Review of a minibinder for a Fictibacillus DUF4362 domain-containing protein

The starting design was a helical minibinder of 93 residues, set with its third and fourth helices against the strands and adjoining loops of a DUF4362 domain-containing protein from Fictibacillus. All structures and outcomes here were computed, and none was checked by experiment.

Target sequence: MKLFGFVLLAGAIFFSGCENLGAIRVEDKNGEFKNPMGFNSFFKDVQDQTESKLTFIKYGIEGQRSVEKITYDGDSLKVHQTVDKKFVEEYKCDGIEKQNKQDEFIFVLTDCKDSLKNIELVTVPIEKMKY

Starting design: DEIDKEVEKVEKEVKKYSEEFAEEIRRVFESFSKDLDKNLSEDLIEKFYRKAMEVLNERKEELSEETFNNIREEIVVLMWKLLSLRKRRKASQ

Here is the predicted structure of the unmutated complex.
Amino acid sequence: MKLFGFVLLAGAIFFSGCENLGAIRVEDKNGEFKNPMGFNSFFKDVQDQTESKLTFIKYGIEGQRSVEKITYDGDSLKVHQTVDKKFVEEYKCDGIEKQNKQDEFIFVLTDCKDSLKNIELVTVPIEKMKY
Amino acid sequence: DEIDKEVEKVEKEVKKYSEEFAEEIRRVFESFSKDLDKNLSEDLIEKFYRKAMEVLNERKEELSEETFNNIREEIVVLMWKLLSLRKRRKASQ
């Protein structure tokens, strides 16, 4: 009984620190972004080799809710995508780039899957990224 | 080729419920395949999705609610897989 209580406390601290406090949440609802600076924060964490989690929510043309969970473990990025809670795909990438174009930032996942292909994560208008 | 593989997966899942409907999904894809191969745009992916959903809705009274929803979910997943493939192609430029 006492041992179970101690284990649960340690487990709760462990889970809370890993799953809930570290996740950066960003949304794109048809070009209307919530917390778009979160992409830049996640990018910086990866560049600093700091473990980080990003939850990126997008909506389909009929309101389908896509959730991309991207976990950087200090070495690589793991991407897990669902739509309306149904599995779409999962893959790994080596890194992330931030590309500056005329009026937008483009975040690109680099060297993904077995083919070393890049995947465009998101394009954000520069005016949306201002503080 | 990559697009055909994803459509085959959806066709196989739909076939569990209706072979005739799986063939209709294949025919919808084939009507878009040339254009999708040439330009995998969000607009074209949306048009493909909408046509597939139109075909599904025409059969709504023939399907149980569970079967209808299962097939709808597979078509939605296919749309998002095509959007993911587009992201890979854009990033290659």

The binder's third helix met a target loop, with Glu46, Tyr49 and Arg50 gathered around the target's Ile61. The fourth helix supplied the rest of the interface. Its Glu73 and Glu74 paired with target Lys86, while its Val76 and Trp80 covered a patch of strand surface around target Val83. Farther along, the binder's Ser84, Lys87, Arg88 and Lys90 made polar contacts with a group of target glutamates, and its Ala91 rested against target residues Asn118 to Glu120.

1. The first mutant combined Glu73 to Leu with Lys81 to Tyr, both in the binder's fourth helix, and ranked worse than the starting design. Leucine still touched target Lys86 but could not form the glutamate's salt bridge. Tyrosine only grazed the target's Val88 and Glu89, whereas the lysine had lain against Val88. A new contact between binder Val77 and target Val88 evidently did not compensate. Either mutation could have caused the loss, and neither was kept.

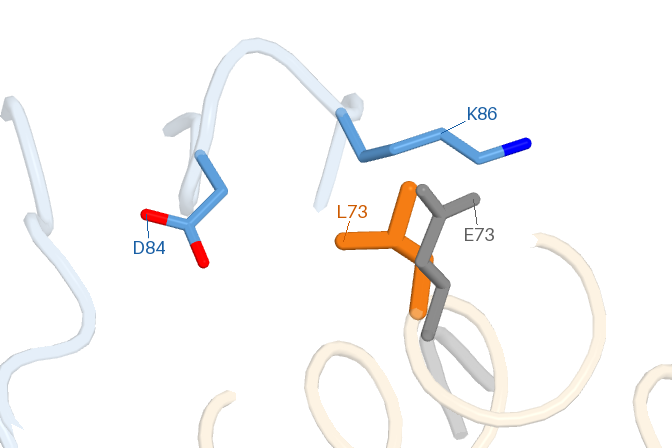
Glu73 to Leu near target Asp84 and Lys86, with the old side chain in gray, the new one in orange and target residues in blue. Each close-up shows one of several predicted models, with close polar atoms joined by dashes; the text follows the consensus of the predictions, so the two can differ.

2. Changing Val76 to Ser in the binder's fourth helix was predicted to be very harmful. Valine had fitted against the target's Gln64 and Val83, and with serine the binder could no longer be placed reliably. There were thus no new contacts to interpret, but a small polar side chain probably left this patch without the nonpolar cover it needed.

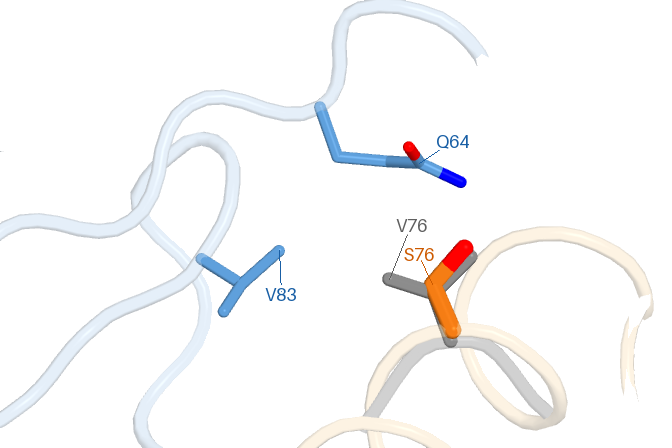
Val76 to Ser, shown with target Gln64 and Val83.

3. A mutant carrying Val76 to Ile and Met79 to Arg ranked far worse than the starting design and gave no dependable bound arrangement. The binder's Met79 had only brushed target Ile61 and Gln64. Isoleucine may have been too large for the valine's place, or arginine may have brought an unwelcome charge beside it. The two effects could not be separated, and the starting design remained the best so far.

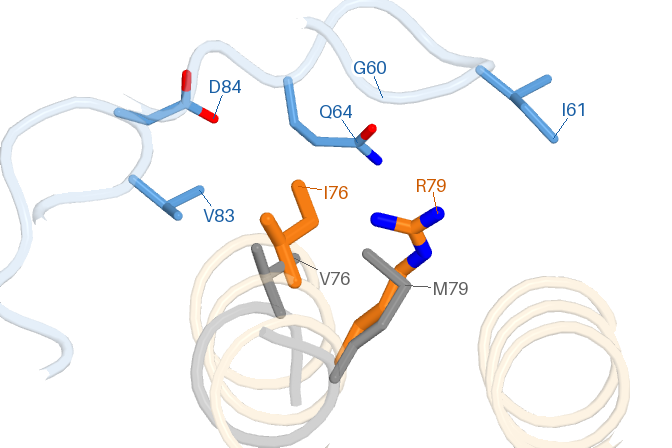
Val76 to Ile and Met79 to Arg beside target Gly60, Ile61, Gln64, Val83 and Asp84.

4. Arg50 to Leu, in the binder's third helix, brought a predicted gain. Arginine had leaned on target Ile61, while leucine settled against the neighbouring Glu62. The arginine had formed no salt bridge with the target, so no charge pair was given up, and a shorter, less flexible side chain may have fitted the loop more easily. Leu50 was carried forward.

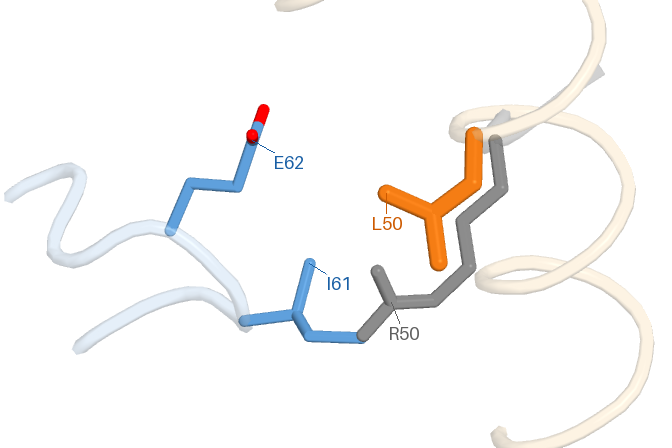
Arg50 to Leu at the target loop containing Ile61 and Glu62.

5. Reversing a binder charge with Glu73 to Lys was predicted to weaken binding relative to the best design so far. The new side chain stayed in contact with target Lys86, but the salt bridge disappeared. Both leucine and lysine had now kept the contact and lost the pairing in poorer mutants, which suggested that the negative charge was what mattered here. Glu73 stayed.

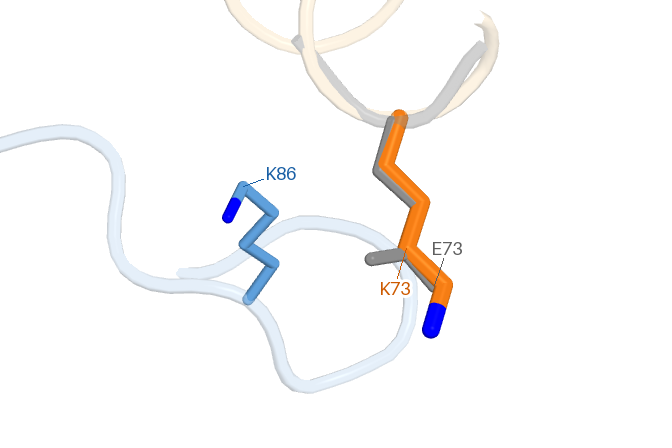
Glu73 to Lys next to target Lys86.

6. With Ser84 to Asn in its fourth helix, the binder outperformed the best design so far in silico. Serine had hydrogen-bonded to target Glu89. Asparagine kept that bond, lay against the same glutamate and also bonded to target Gln81. Its longer amide side chain can both donate and accept hydrogen bonds, which probably suited it to bridging the two. The gain came even though binder Lys81 lost contact with target Val88 and binder Lys87 lost its salt bridge to target Glu68. Asn84 was kept alongside Leu50.

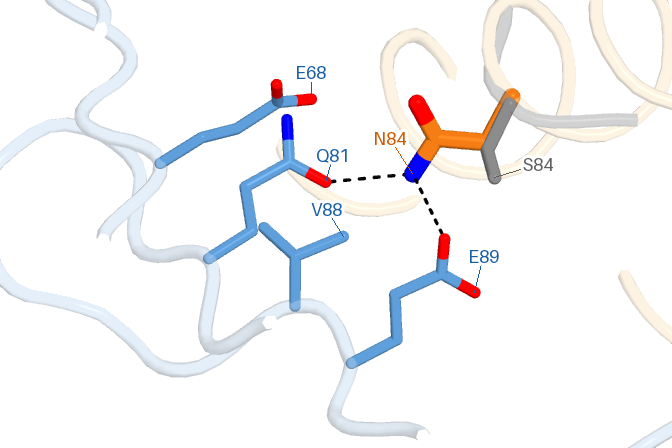
Ser84 to Asn among target Glu68, Gln81, Val88 and Glu89.

7. Shortening the binder's Glu46 to Asp was predicted to be harmless, though it brought no gain. Both side chains rested on target Ile61, so this third-helix contact apparently did not depend on the extra methylene group. The mutation was not adopted.

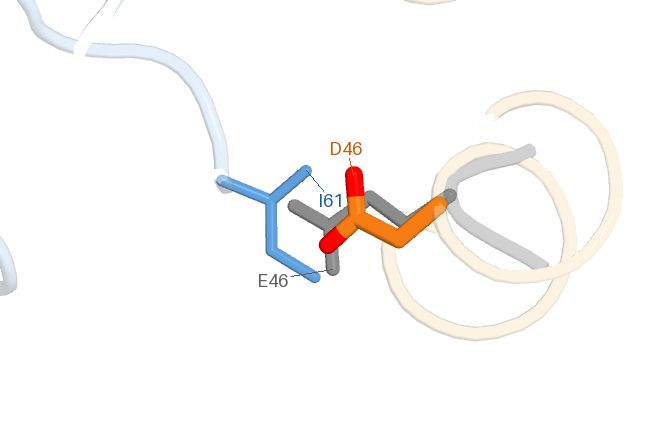
Glu46 to Asp beside target Ile61.

8. Arg88 to Asp, toward the end of the binder's fourth helix, produced a predicted loss. Arginine had paired with target Glu89 and touched Ile119. Aspartate retained the Ile119 contact and formed salt bridges with the target's Lys113 and Lys117 instead, but the backbone hydrogen bond between binder Lys87 and target Glu120 was lost. The new charge pairs may have drawn the helix end away from a better position. Arg88 was retained.

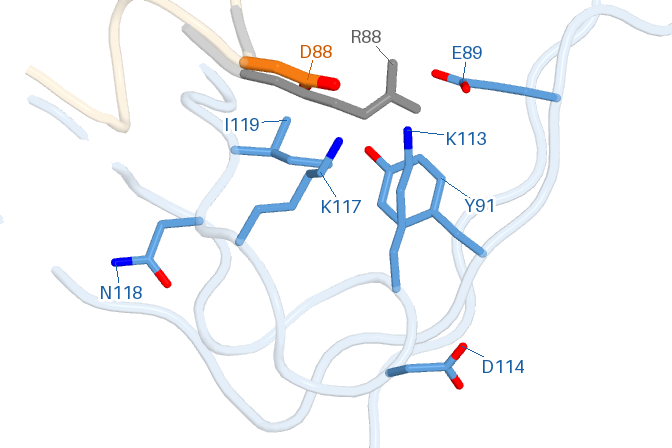
Arg88 to Asp with nearby target residues, including Glu89, Lys113, Lys117 and Ile119.

9. Trp80 to Phe and Ser92 to Asn, made together in the binder's fourth helix, were predicted to strengthen binding. The smaller ring gave up the target's Lys58 and Tyr59, kept Gly60, Ser66, Val83 and Val88, and picked up Gln64. Serine had made no lasting target contact, whereas asparagine lay against target Lys117 and Asn118 and hydrogen-bonded to the latter's backbone. Elsewhere, binder Lys81 regained target Val88, binder Lys87 formed a salt bridge with target Glu120, and binder Arg88 reached target Leu116. A better-seated ring, a newly anchored helix end or both could have explained the gain. Both mutations joined the best design so far.

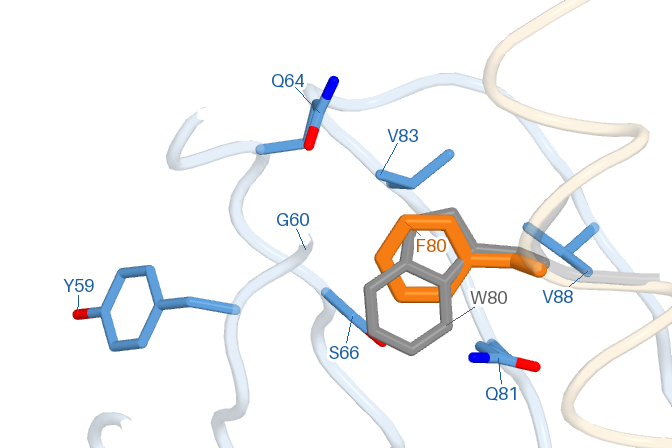
Trp80 to Phe against target Tyr59, Gly60, Gln64, Ser66, Gln81, Val83 and Val88.

10. The mutant with Tyr49 to Glu in the third helix underperformed in silico. Tyrosine had covered target Ile61 and Glu62 and hydrogen-bonded to Glu62 and Gln64. Glutamate lost all of this and placed a negative charge close to Glu62, where repulsion was likely. Binder Leu50 also came away from that residue, and binder Lys87 lost its salt bridge to target Glu120. The binder's Lys81 exchanged its packing against target Val88 for a hydrogen bond to that residue's backbone. Tyr49 was kept.

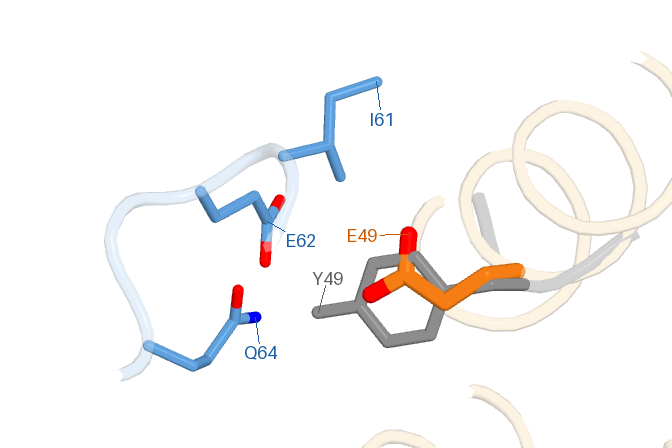
Tyr49 to Glu near target Ile61, Glu62 and Gln64.

11. Ser31 to Gln, in the binder's second helix, left the ranking essentially unchanged. Neither side chain had a persistent contact with the target, as expected for a position away from the interface. Serine stayed in place.

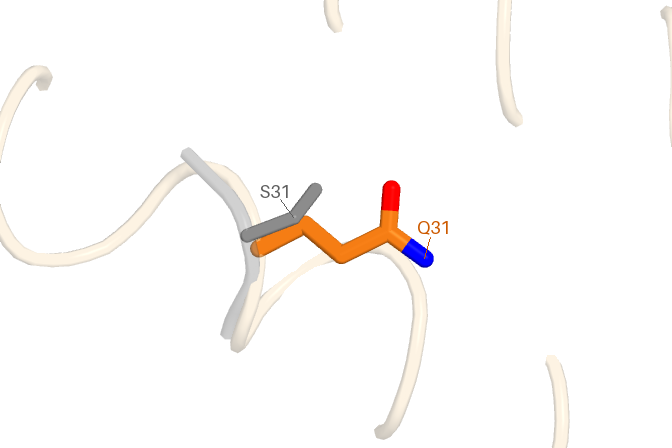
Ser31 to Gln, with no target residue near enough to be drawn.

12. Pairing Lys90 to Gln with Asn92 to Tyr near the binder's C-terminus was predicted to be harmful. Glutamine only skimmed target Glu120, where lysine had formed a salt bridge. Tyrosine still touched target Lys117 but lost Asn118, including the hydrogen bond to its backbone. Binder Lys87 also lost its packing and backbone bond with target Glu120, and binder Lys81 left target Val88. The helix end seemed to have loosened, although neither mutation could be blamed alone. Both were dropped.

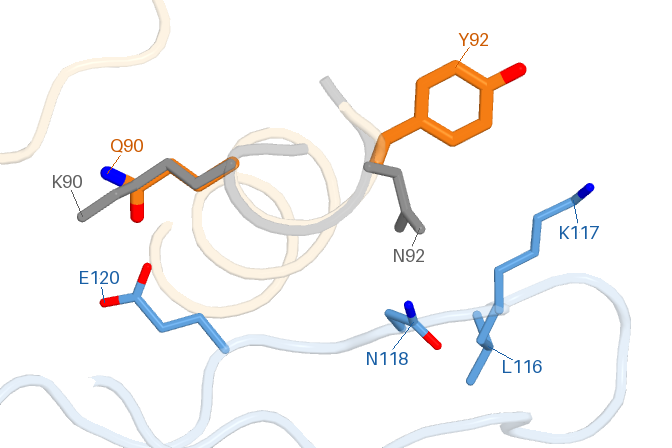
Lys90 to Gln and Asn92 to Tyr alongside target Leu116, Lys117, Asn118 and Glu120.

13. The conservative binder mutation Lys81 to Arg ranked about level with the best design so far. Lysine had rested against target Val88, while arginine hydrogen-bonded to its backbone, and binder Lys87 no longer packed against target Glu120. This looked like a roughly even exchange, and Lys81 remained.

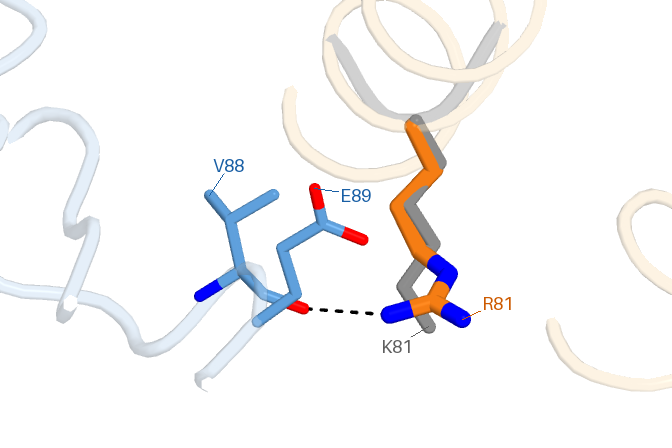
Lys81 to Arg near target Val88 and Glu89.

14. No clear predicted change followed from Lys87 to Arg in the binder's fourth helix. Arginine preserved the packing and the backbone-to-backbone bond with target Glu120 and added a hydrogen bond to that residue's backbone. Its salt bridge moved from target Glu120 to Glu68, and its charge came close to the positive target Lys58. The added bond and the likely repulsion may have cancelled out. The mutation was not carried forward.

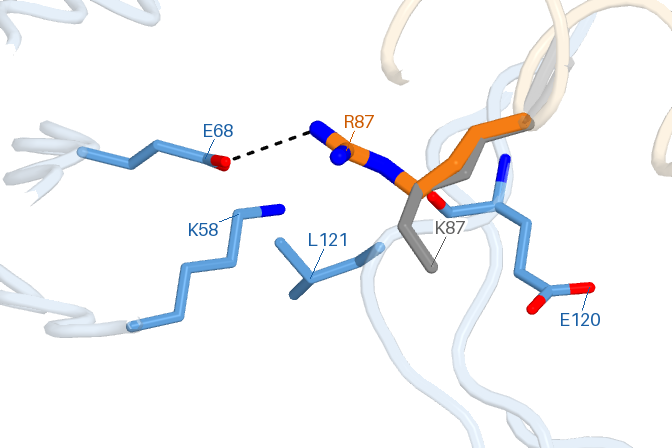
Lys87 to Arg among target Lys58, Glu68, Glu120 and Leu121.

15. Tyr49 to Ile in the binder's third helix, together with Ala91 to Gln in its fourth, ranked worse. Isoleucine held none of the tyrosine's target contacts. Glutamine kept the alanine's contacts with target Asn118, Ile119 and Glu120 and extended to Val108. Binder Arg72 gained a salt bridge to target Glu62, and binder Lys87 bonded to the backbone of target Leu121 but lost its salt bridge to Glu120. The binder's Phe80 and Arg88 parted from target Gln64 and Leu116, respectively. Given the result with glutamate at position 49, losing tyrosine was the likelier cause, but Gln91 was never tested alone. Neither mutation was kept.

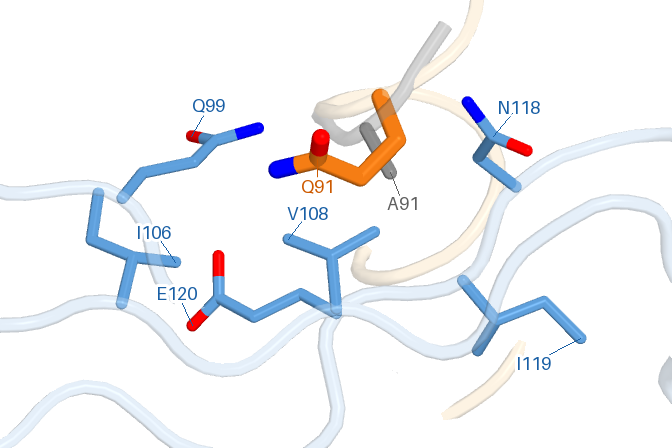
Ala91 to Gln with target Gln99, Ile106, Val108, Asn118, Ile119 and Glu120.

16. Changing the binder's Lys90 to Arg was predicted to be neutral. Both residues formed a salt bridge with target Glu120, suggesting that positive charge mattered more than the shape of the group carrying it. Lysine was retained.

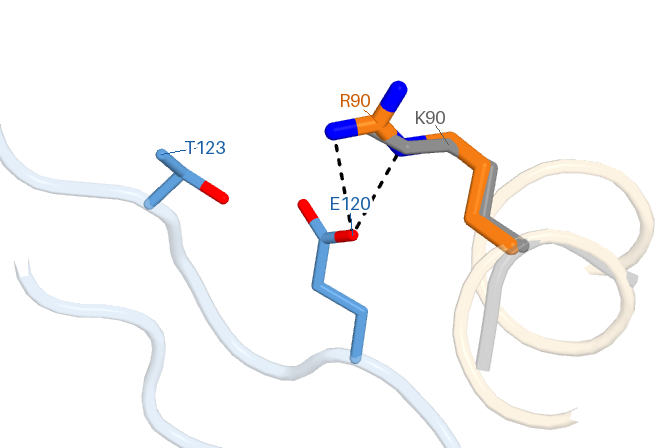
Lys90 to Arg beside target Glu120 and Thr123.

17. Phe80 to Glu, in the binder's fourth helix, caused a large predicted loss. The ring had covered the target's Gly60, Gln64, Ser66, Val83 and Val88, and with glutamate no trustworthy placement of the binder emerged. Tryptophan and phenylalanine had both been accommodated, so the likely problem was replacing a broad nonpolar surface with a charge that is costly to bury. The mutant was discarded.

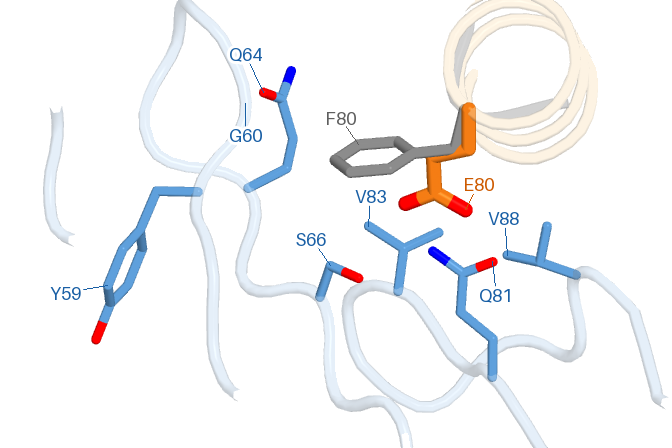
Phe80 to Glu, laid onto the earlier design's pose, with target Tyr59, Gly60, Gln64, Ser66, Gln81, Val83 and Val88.

The best design overall was mutant 9, which carried Arg50 to Leu, Trp80 to Phe, Ser84 to Asn and Ser92 to Asn. It ranked far better than the starting design, and its interface was predicted with confidence.

Final design: DEIDKEVEKVEKEVKKYSEEFAEEIRRVFESFSKDLDKNLSEDLIEKFYLKAMEVLNERKEELSEETFNNIREEIVVLMFKLLNLRKRRKANQ

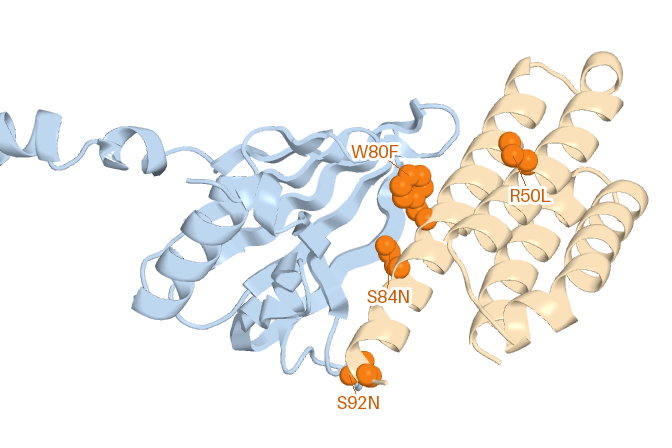
The final complex, with the target in pale blue, the binder in pale orange and the side chains that differ from the start as orange spheres.

Against this target, the predictions favored a nonpolar centre, with binder Val76 and an aromatic ring at position 80 covering the strand surface around target Gln64, Val83 and Val88. At the target's Ile61 and Glu62 loop, they favored binder Tyr49, which both packed and hydrogen-bonded, with leucine beside it at position 50. Along the binder's fourth helix, they preferred an acid at 73 for target Lys86, asparagine at 84 to bridge target Gln81 and Glu89, and arginine over aspartate at 88. The best design held target Glu120 with positive residues at binder positions 87 and 90, and the backbone of target Asn118 with binder Asn92, whose benefit was never separated from that of Phe80.

Lysine and arginine served about equally at binder positions 81, 87 and 90, and the mutations tried at 31 and 46 were tolerated. The predictions weighed most heavily against serine at 76, glutamate at 80 and the combination of Ile76 with Arg79. They also disfavored giving up Tyr49, reversing the charge at 73 or 88, and pairing Leu73 with Tyr81 or Gln90 with Tyr92.